Interviewer: The target is an (S)-ureidoglycine aminohydrolase cupin domain-containing protein, with this sequence: MSEIQVVEAPGADEIAEAKKWPTWDCEPSKFPWSYSQTETCYVLEGHVTVTPDGSQPVEIKAGQMATFPKGMKCTWEVHTYIKKHYNFE

The starting minibinder is: QSFAEILKNEYGISKSKIKRYSKIINRYDDVVEKDGNKTLILIITALLSADYKNDDEFLAVYKIHQKELDKIKLKYLEKLKKK

Modelled complex:
């Protein structure tokens, strides 16, 4: 429950639902972040490494869905322009 | 209740952080108090909950997310014009 969950090949219905969510985009950068609520996202473009404090880095890229658990603190390293749909539980 | 009170009471953000970053929090008071926009509240809560070495780092991270926050605020303001 404290781990980032990645779905490498989400189903068409999951993608269609995610595309109803608001979007966020970001240029290459590195920043600390935290999750006060679980977030699920679908990455449209780009590549990011998200490293939970004290844990192994997780790569997330275009075509994948990721779930970031409530209570996690981490570092985002955006390697290329990223655009994602996102939703908080 | 005010955005500051929501951050303190519901999300456990410290009084010192709320005071320290009040200028940014106050930018979104109306949207939160009148629209109750959960996405905006959660983005600000996430921003305030991360650990920063100094205010310059906080402001740099705020700048990364400011476009999304202001987009949410703009959508709220557009709804008001239609009334």
């Amino acid at each position: 429950m404290s781990e980032i969950q990645v779905v490498e090949a989400p189903g068409a219905d999951e993608i269609a639902e995610a595309k109803k969510w608001p979007t966020w985009d970001c240029e290459p950068s590195k920043f600390p972040w935290s999750y006060s609520q679980t977030e699920t996202c679908y990455v449209l473009e780009g590549h990011v490494t998200v490293t939970p404090d004290g844990s192994q880095p997780v790569e997330i890229k275009a075509g994948q869905m990721a779930t970031f658990p409530k209570g996690m603190k981490c570092t985002w390293e955006v390697h290329t322009y990223i655009k994602k749909h996102y939703n908080f539980e | 209740q005010s955005f500051a009170e929501i951050l303190k009471n519901e999300y456990g953000i410290s009084k010192s952080k709320i005071k320290r970053y009040s200028k940014i929090i106050n930018r979104y008071d109306d949207v939160v108090e009148k629209d109750g926009n959960k996405t905006l509240i959660l983005i600000i809560t996430a921003l305030l909950s991360a650990d920063y070495k100094n205010d310059d780092e906080f402001l740099a991270v705020y700048k990364i997310h400011q476009k999304e926050l202001d987009k949410i605020k703009l959508k709220y303001l557009e709804k008001l014009k239609k009334k």

Designer: All structures and binding effects discussed here are computed predictions, not measurements.

Interviewer: What does I43G do in the binder's third helix?

Designer: It is predicted to weaken binding greatly. Isoleucine rests against the target's aromatic W33, Y86 and F88, whereas glycine only grazes W33 and F88, probably leaving this hydrophobic patch poorly covered. Binder K71 also loses its hydrogen bond to the target's T23 backbone. The starting sequence remains the working design.

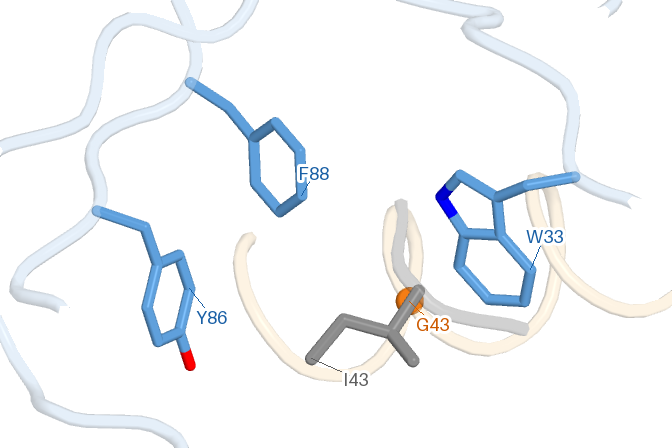
I43G beside target W33, Y86 and F88, with the old side chain gray, the new orange and target residues blue. Dashes in these pictures mark polar contacts in a single prediction; the text goes by what most predictions agree on, which may be fewer bonds.

Interviewer: What about T45A in that helix, with A50V in the following loop?

Designer: The pair is expected to help, and becomes the working design. Alanine 45 gives up most of threonine's contact with target S36. Valine 50 lies against target P32, W33 and S34, although backbone hydrogen bonds from binder positions 46 and 50 to S34 disappear. Fuller packing may outweigh those losses, but neither replacement can be credited alone.

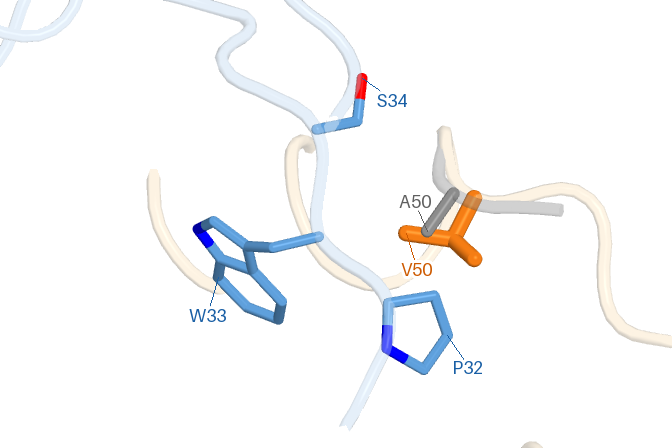
A50V with target P32, W33 and S34.

Interviewer: How does L47I fare with I64V, in the fourth helix?

Designer: Predicted affinity is about the same, so neither is kept. Position 47 still touches target W33, and valine 64 meets target W24 as well as F31. Binder V61 and H65 lose contact with F31, suggesting that the packing is merely redistributed.

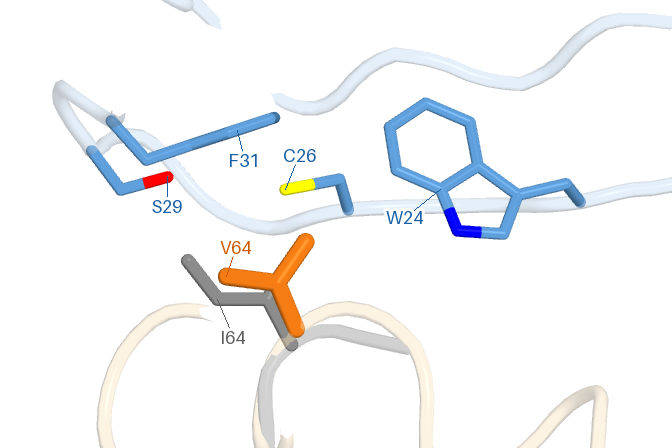
I64V with target W24, C26, S29 and F31.

Interviewer: And A46Y, in the third helix?

Designer: The calculation strongly disfavors it. Alanine touches target W33, while tyrosine also reaches Y35, S36, Q37 and F88 and hydrogen-bonds to the Q37 backbone. However, binder I43 loses target Y86 and F88, and binder E68 no longer rests against Y86. The bulky ring may gain its contacts by displacing its neighbors. Alanine stays.

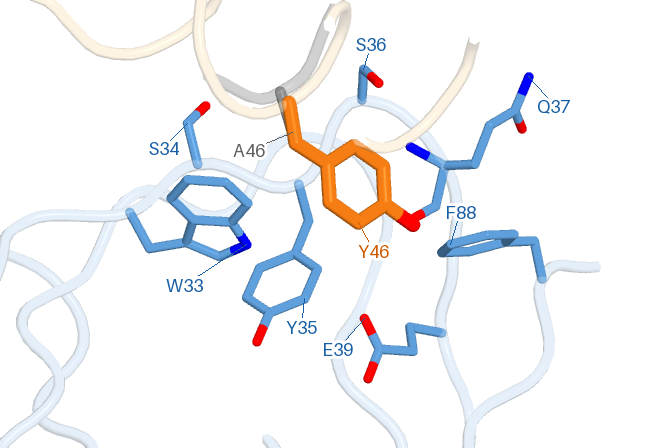
A46Y amid target W33, Y35, S36, Q37 and F88.

Interviewer: What happens with H65W and E68W in the fourth helix?

Designer: Predicted affinity is lower, and the pair is dropped. The tryptophans keep the same aromatic partners, but the hydrogen bonds from H65 to target W24 and from E68 to target Y86 vanish, as does binder K67's salt bridge with target D25. A new bond from position 68 to the target's T23 backbone apparently cannot compensate.

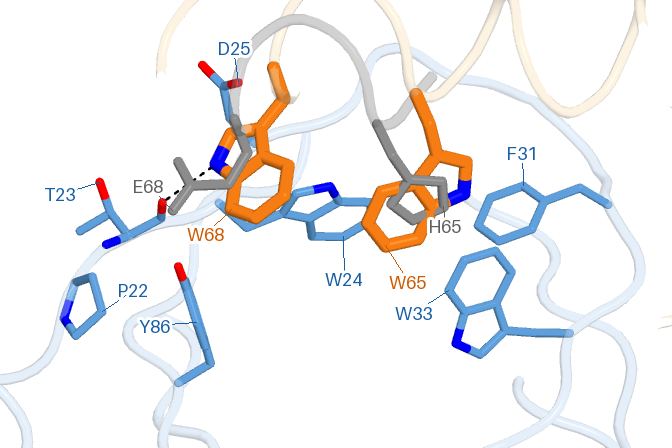
H65W and E68W with target T23, W24, D25, F31, W33 and Y86.

Interviewer: What of L42T in the third helix and K67Y in the fourth?

Designer: The calculation shows no real preference, so the working design stands. Threonine retains leucine's contacts with target Q37 and F88 and adds a backbone hydrogen bond to S36. Tyrosine 67 forfeits the salt bridge with target D25. Gains and losses may cancel, or each may matter little.

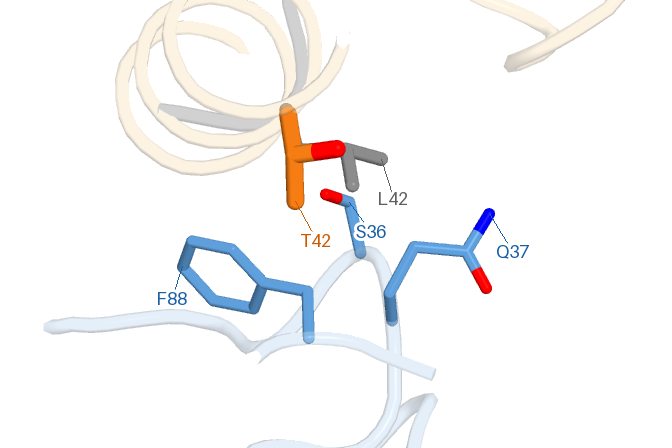
L42T beside target S36, Q37 and F88.

Interviewer: Suppose the loop replacement Y52W comes with E68V?

Designer: That is expected to hurt badly and is set aside. Y52 only brushes target P32, while E68 lies against target W24 and Y86 and hydrogen-bonds to the latter. The candidate has no reliably predicted binding arrangement, so its contacts cannot show which replacement is responsible.

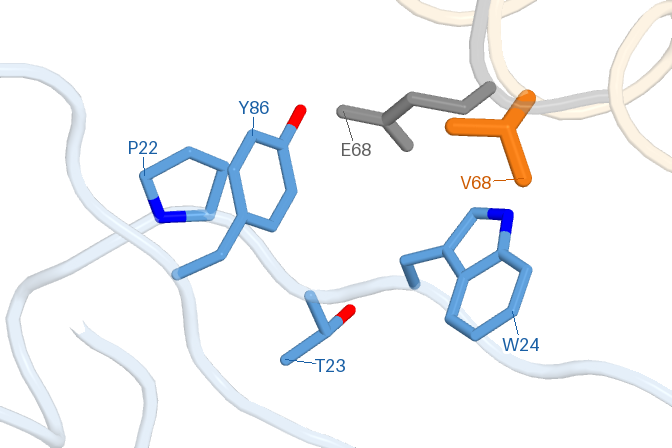
E68V overlaid on the earlier design's pose, near target P22, T23, W24 and Y86.

Interviewer: How about Y11R, in the first helix, together with L47I?

Designer: Predicted binding hardly changes, and neither is adopted. Tyrosine scarcely reaches target S36, whereas arginine hydrogen-bonds to its backbone and to Q37, but approaches the target's similarly charged K70. Isoleucine 47 keeps target W33. As in the earlier L47I candidate, some packing against target F31 and Y86 is lost, possibly offsetting the new bonds.

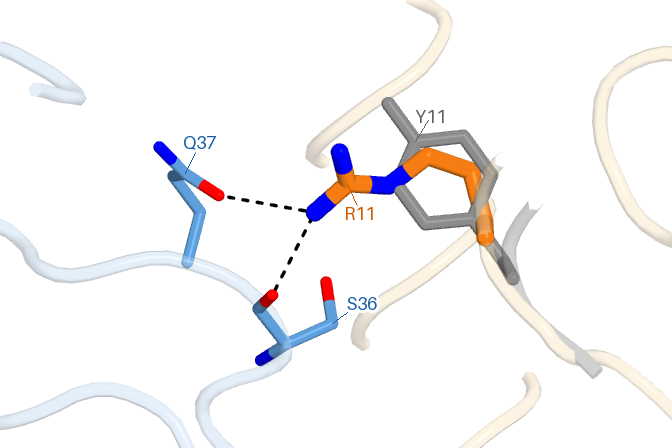
Y11R beside target S36 and Q37.

Interviewer: What does L42W do alone?

Designer: It is predicted to be roughly neutral, so leucine stays. Tryptophan keeps target Q37 and F88 and adds a backbone hydrogen bond to S36, just as the much smaller threonine does. This suggests that size matters little here.

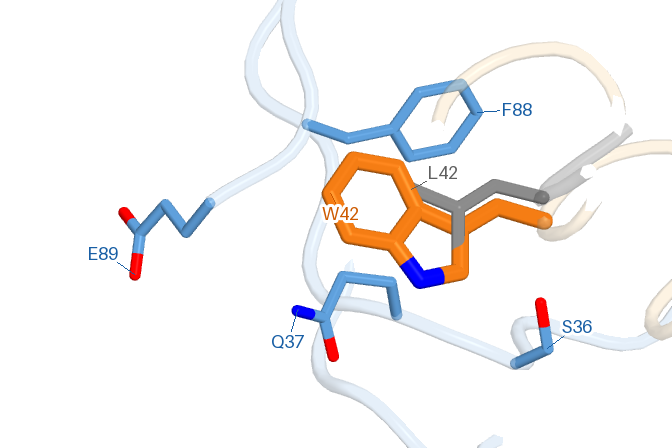
L42W with target S36, Q37, F88 and E89.

Interviewer: And Y11R with K83Q, at the binder's C-terminus?

Designer: This candidate is predicted to strengthen binding and becomes the working design. Arginine again replaces a glancing contact with hydrogen bonds to the target's S36 backbone and Q37. Position 83 has no stable target contact before or after. Arginine is a plausible contributor, here without the K70 approach or packing losses seen alongside L47I, but its effect is not isolated.

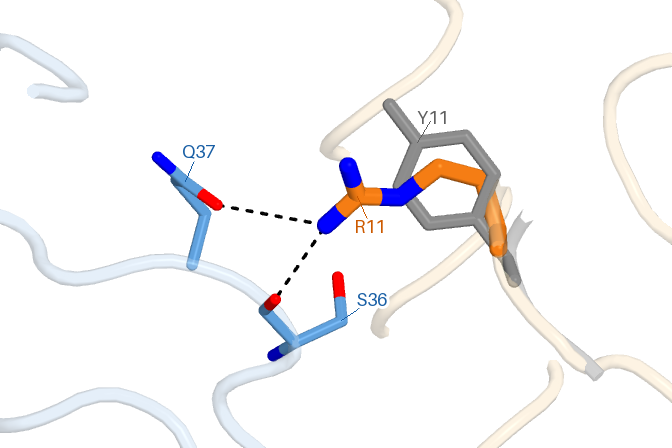
Y11R with target S36 and Q37.

Interviewer: From there, what about R11K and L42F?

Designer: Expected affinity stays level, and the working design is unchanged. Lysine makes arginine's hydrogen bonds to target S36 and Q37, though near the target's positive K70. Phenylalanine, like leucine, meets target Q37 and F88. Binder H65 loses its hydrogen bond to target W24 with no evident net cost.

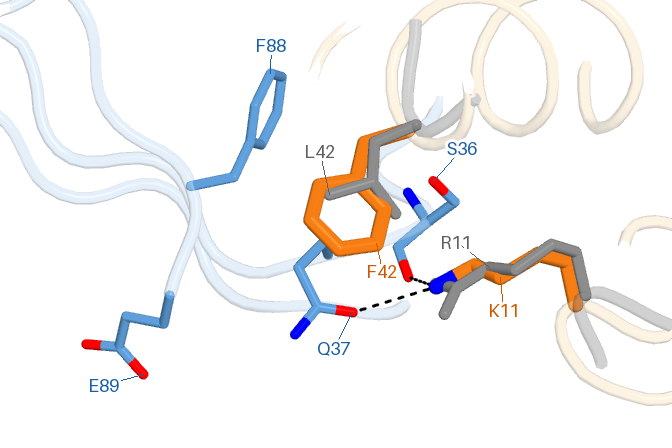
R11K and L42F near target S36, Q37, F88 and E89.

Interviewer: What does E68N bring?

Designer: No appreciable change in predicted binding, so glutamate remains. The shorter asparagine keeps target W24, lets go of Y86 and hydrogen-bonds to the target's D25 backbone instead. One polar contact seems able to stand in for another.

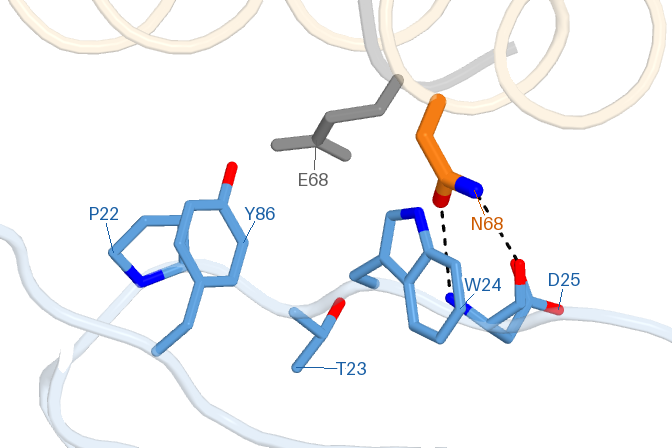
E68N with target T23, W24, D25 and Y86.

Interviewer: How do V50L and H65M fare together?

Designer: They are predicted to impair binding severely and are not kept. V50 fits against target P32, W33 and S34, and H65 against target W24, F31 and W33. A larger loop residue or the loss of histidine's ring could disturb that fit, but the candidate's placement is too uncertain to tell.

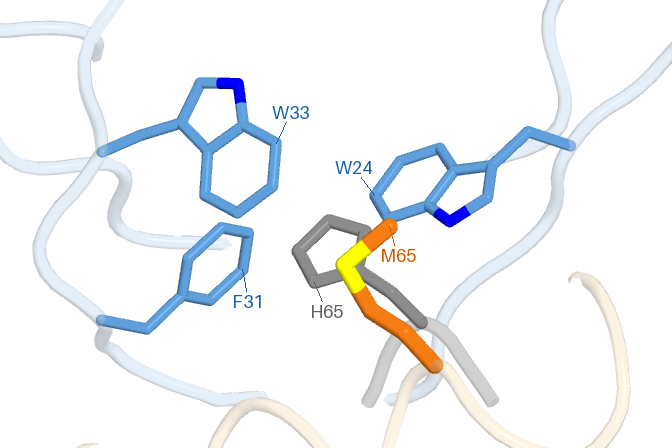
H65M overlaid on the earlier design's pose, with target W24, F31 and W33.

Interviewer: And L42W combined with L47Y?

Designer: Predicted affinity is far lower, so both leucines stay. L42 contacts target Q37 and F88, and L47 contacts target W33, but no dependable complex emerges for their replacements. Since L42W alone is tolerated in an earlier working design, suspicion falls on fitting a large, partly polar tyrosine at 47, or on the combination.

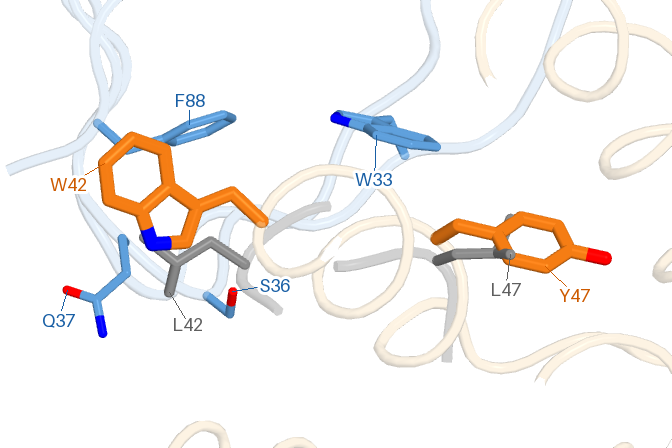
L42W and L47Y with target W33, S36, Q37 and F88.

Interviewer: What about S49H, at the end of the third helix?

Designer: It is heavily disfavored by the calculation, and serine is retained. Serine 49 makes a backbone hydrogen bond with target K73. With histidine, the binder cannot be placed with any certainty. The ring may be too large for this spot, though that is only an inference.

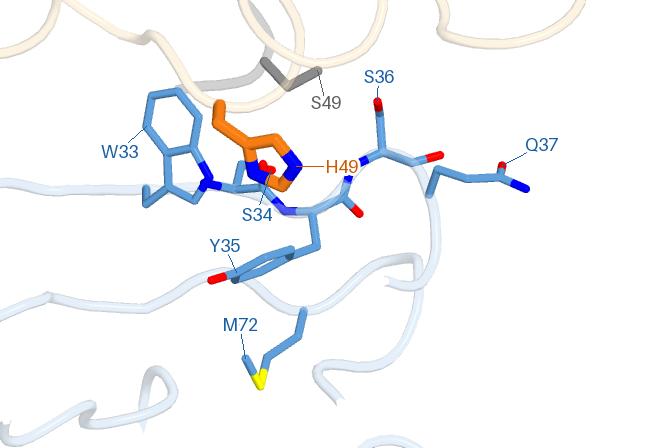
S49H overlaid on the earlier design's pose, near target W33, S34, Y35, S36 and M72.

Interviewer: What happens with A46N?

Designer: It is predicted to improve binding and joins the working design. Asparagine keeps alanine's contact with target W33, extends to S34 and Y35, and hydrogen-bonds to both the backbone and side chain of S36. Binder K38 gains a bond to the target's E89 backbone, while binder R11 loses its bond to target Q37. A compact amide seems to satisfy this polar edge without the disruption tyrosine causes.

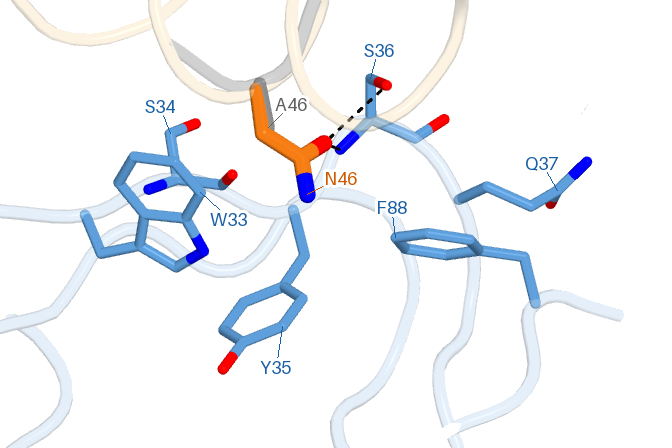
A46N amid target W33, S34, Y35, S36, Q37 and F88.

Interviewer: How does L42V with E68N compare?

Designer: The two designs are about equal in predicted affinity, so neither replacement carries forward. Valine preserves the contacts with target Q37 and F88, and asparagine again trades target Y86 for the D25 backbone. Binder R11 switches its hydrogen bond from target S36 to Q37.

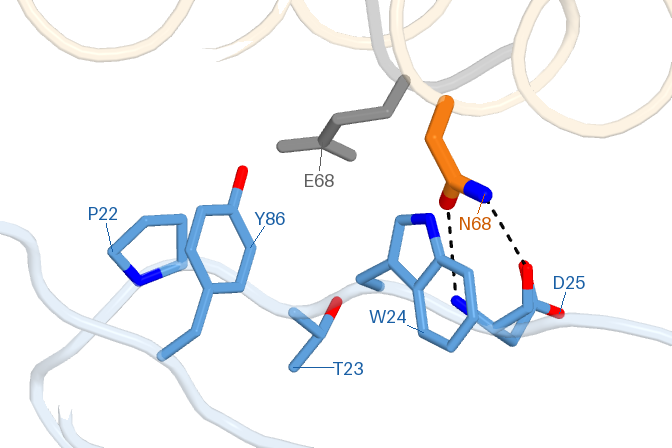
E68N beside target P22, T23, W24, D25 and Y86.

Interviewer: And L42T with E68Q?

Designer: That is expected neither to help nor to hurt, and the working design holds. Threonine still meets target Q37 and F88. Glutamine reproduces glutamate's contacts with target W24 and Y86, including the hydrogen bond, suggesting that the negative charge is dispensable. Binder R11 and K38 lose their bonds to the target backbone without a clear penalty.

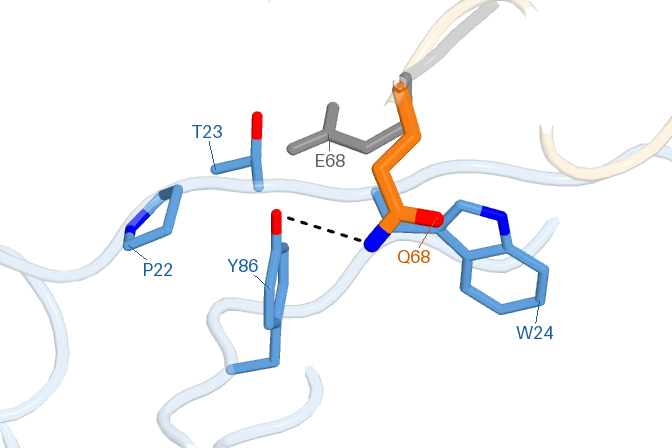
E68Q beside target P22, T23, W24 and Y86.

Interviewer: Which design comes out best overall?

Designer: The one carrying Y11R, T45A, A46N, A50V and K83Q. Its interface is confidently modelled, and its predicted binding is far better than the starting design's. Its sequence is: QSFAEILKNERGISKSKIKRYSKIINRYDDVVEKDGNKTLILIIANLLSVDYKNDDEFLAVYKIHQKELDKIKLKYLEKLKKQ

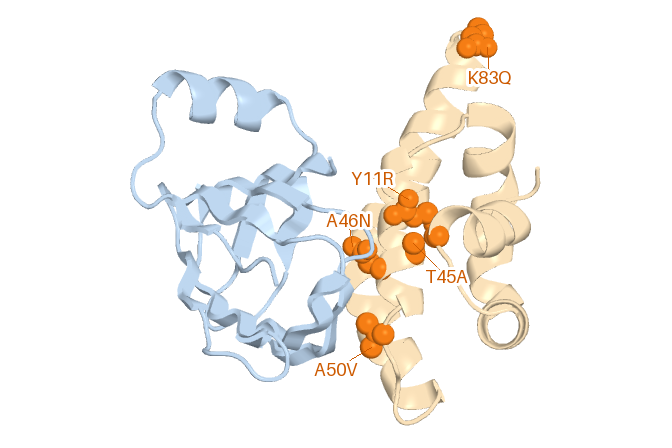
The final complex, with the target pale blue, the binder pale orange and side chains that differ from the start as orange spheres.

Interviewer: So what does this target want from a binder?

Designer: The predictions favor close coverage of its aromatic strand surface: binder I43 against target Y86 and F88, and binder L47, V50, V61, I64 and H65 across the patch formed by target W24, F31, P32 and W33. Beside that patch, they favor a compact hydrogen-bonding residue, asparagine, at binder position 46, and small serine at 49. Arginine or lysine at 11 can reach the target's S36 loop. Position 42 accepts many sizes, and 68 accepts glutamate, glutamine or asparagine.

They disfavor stripping away the side chain at 43, or introducing tyrosine at 46 or histidine at 49. Tyrosine at 47, leucine at 50, tryptophan at 52, methionine or tryptophan at 65, and valine or tryptophan at 68 also warrant caution, though that evidence comes only from paired replacements. Added bulk appears to pay only when the aromatic surface stays well covered.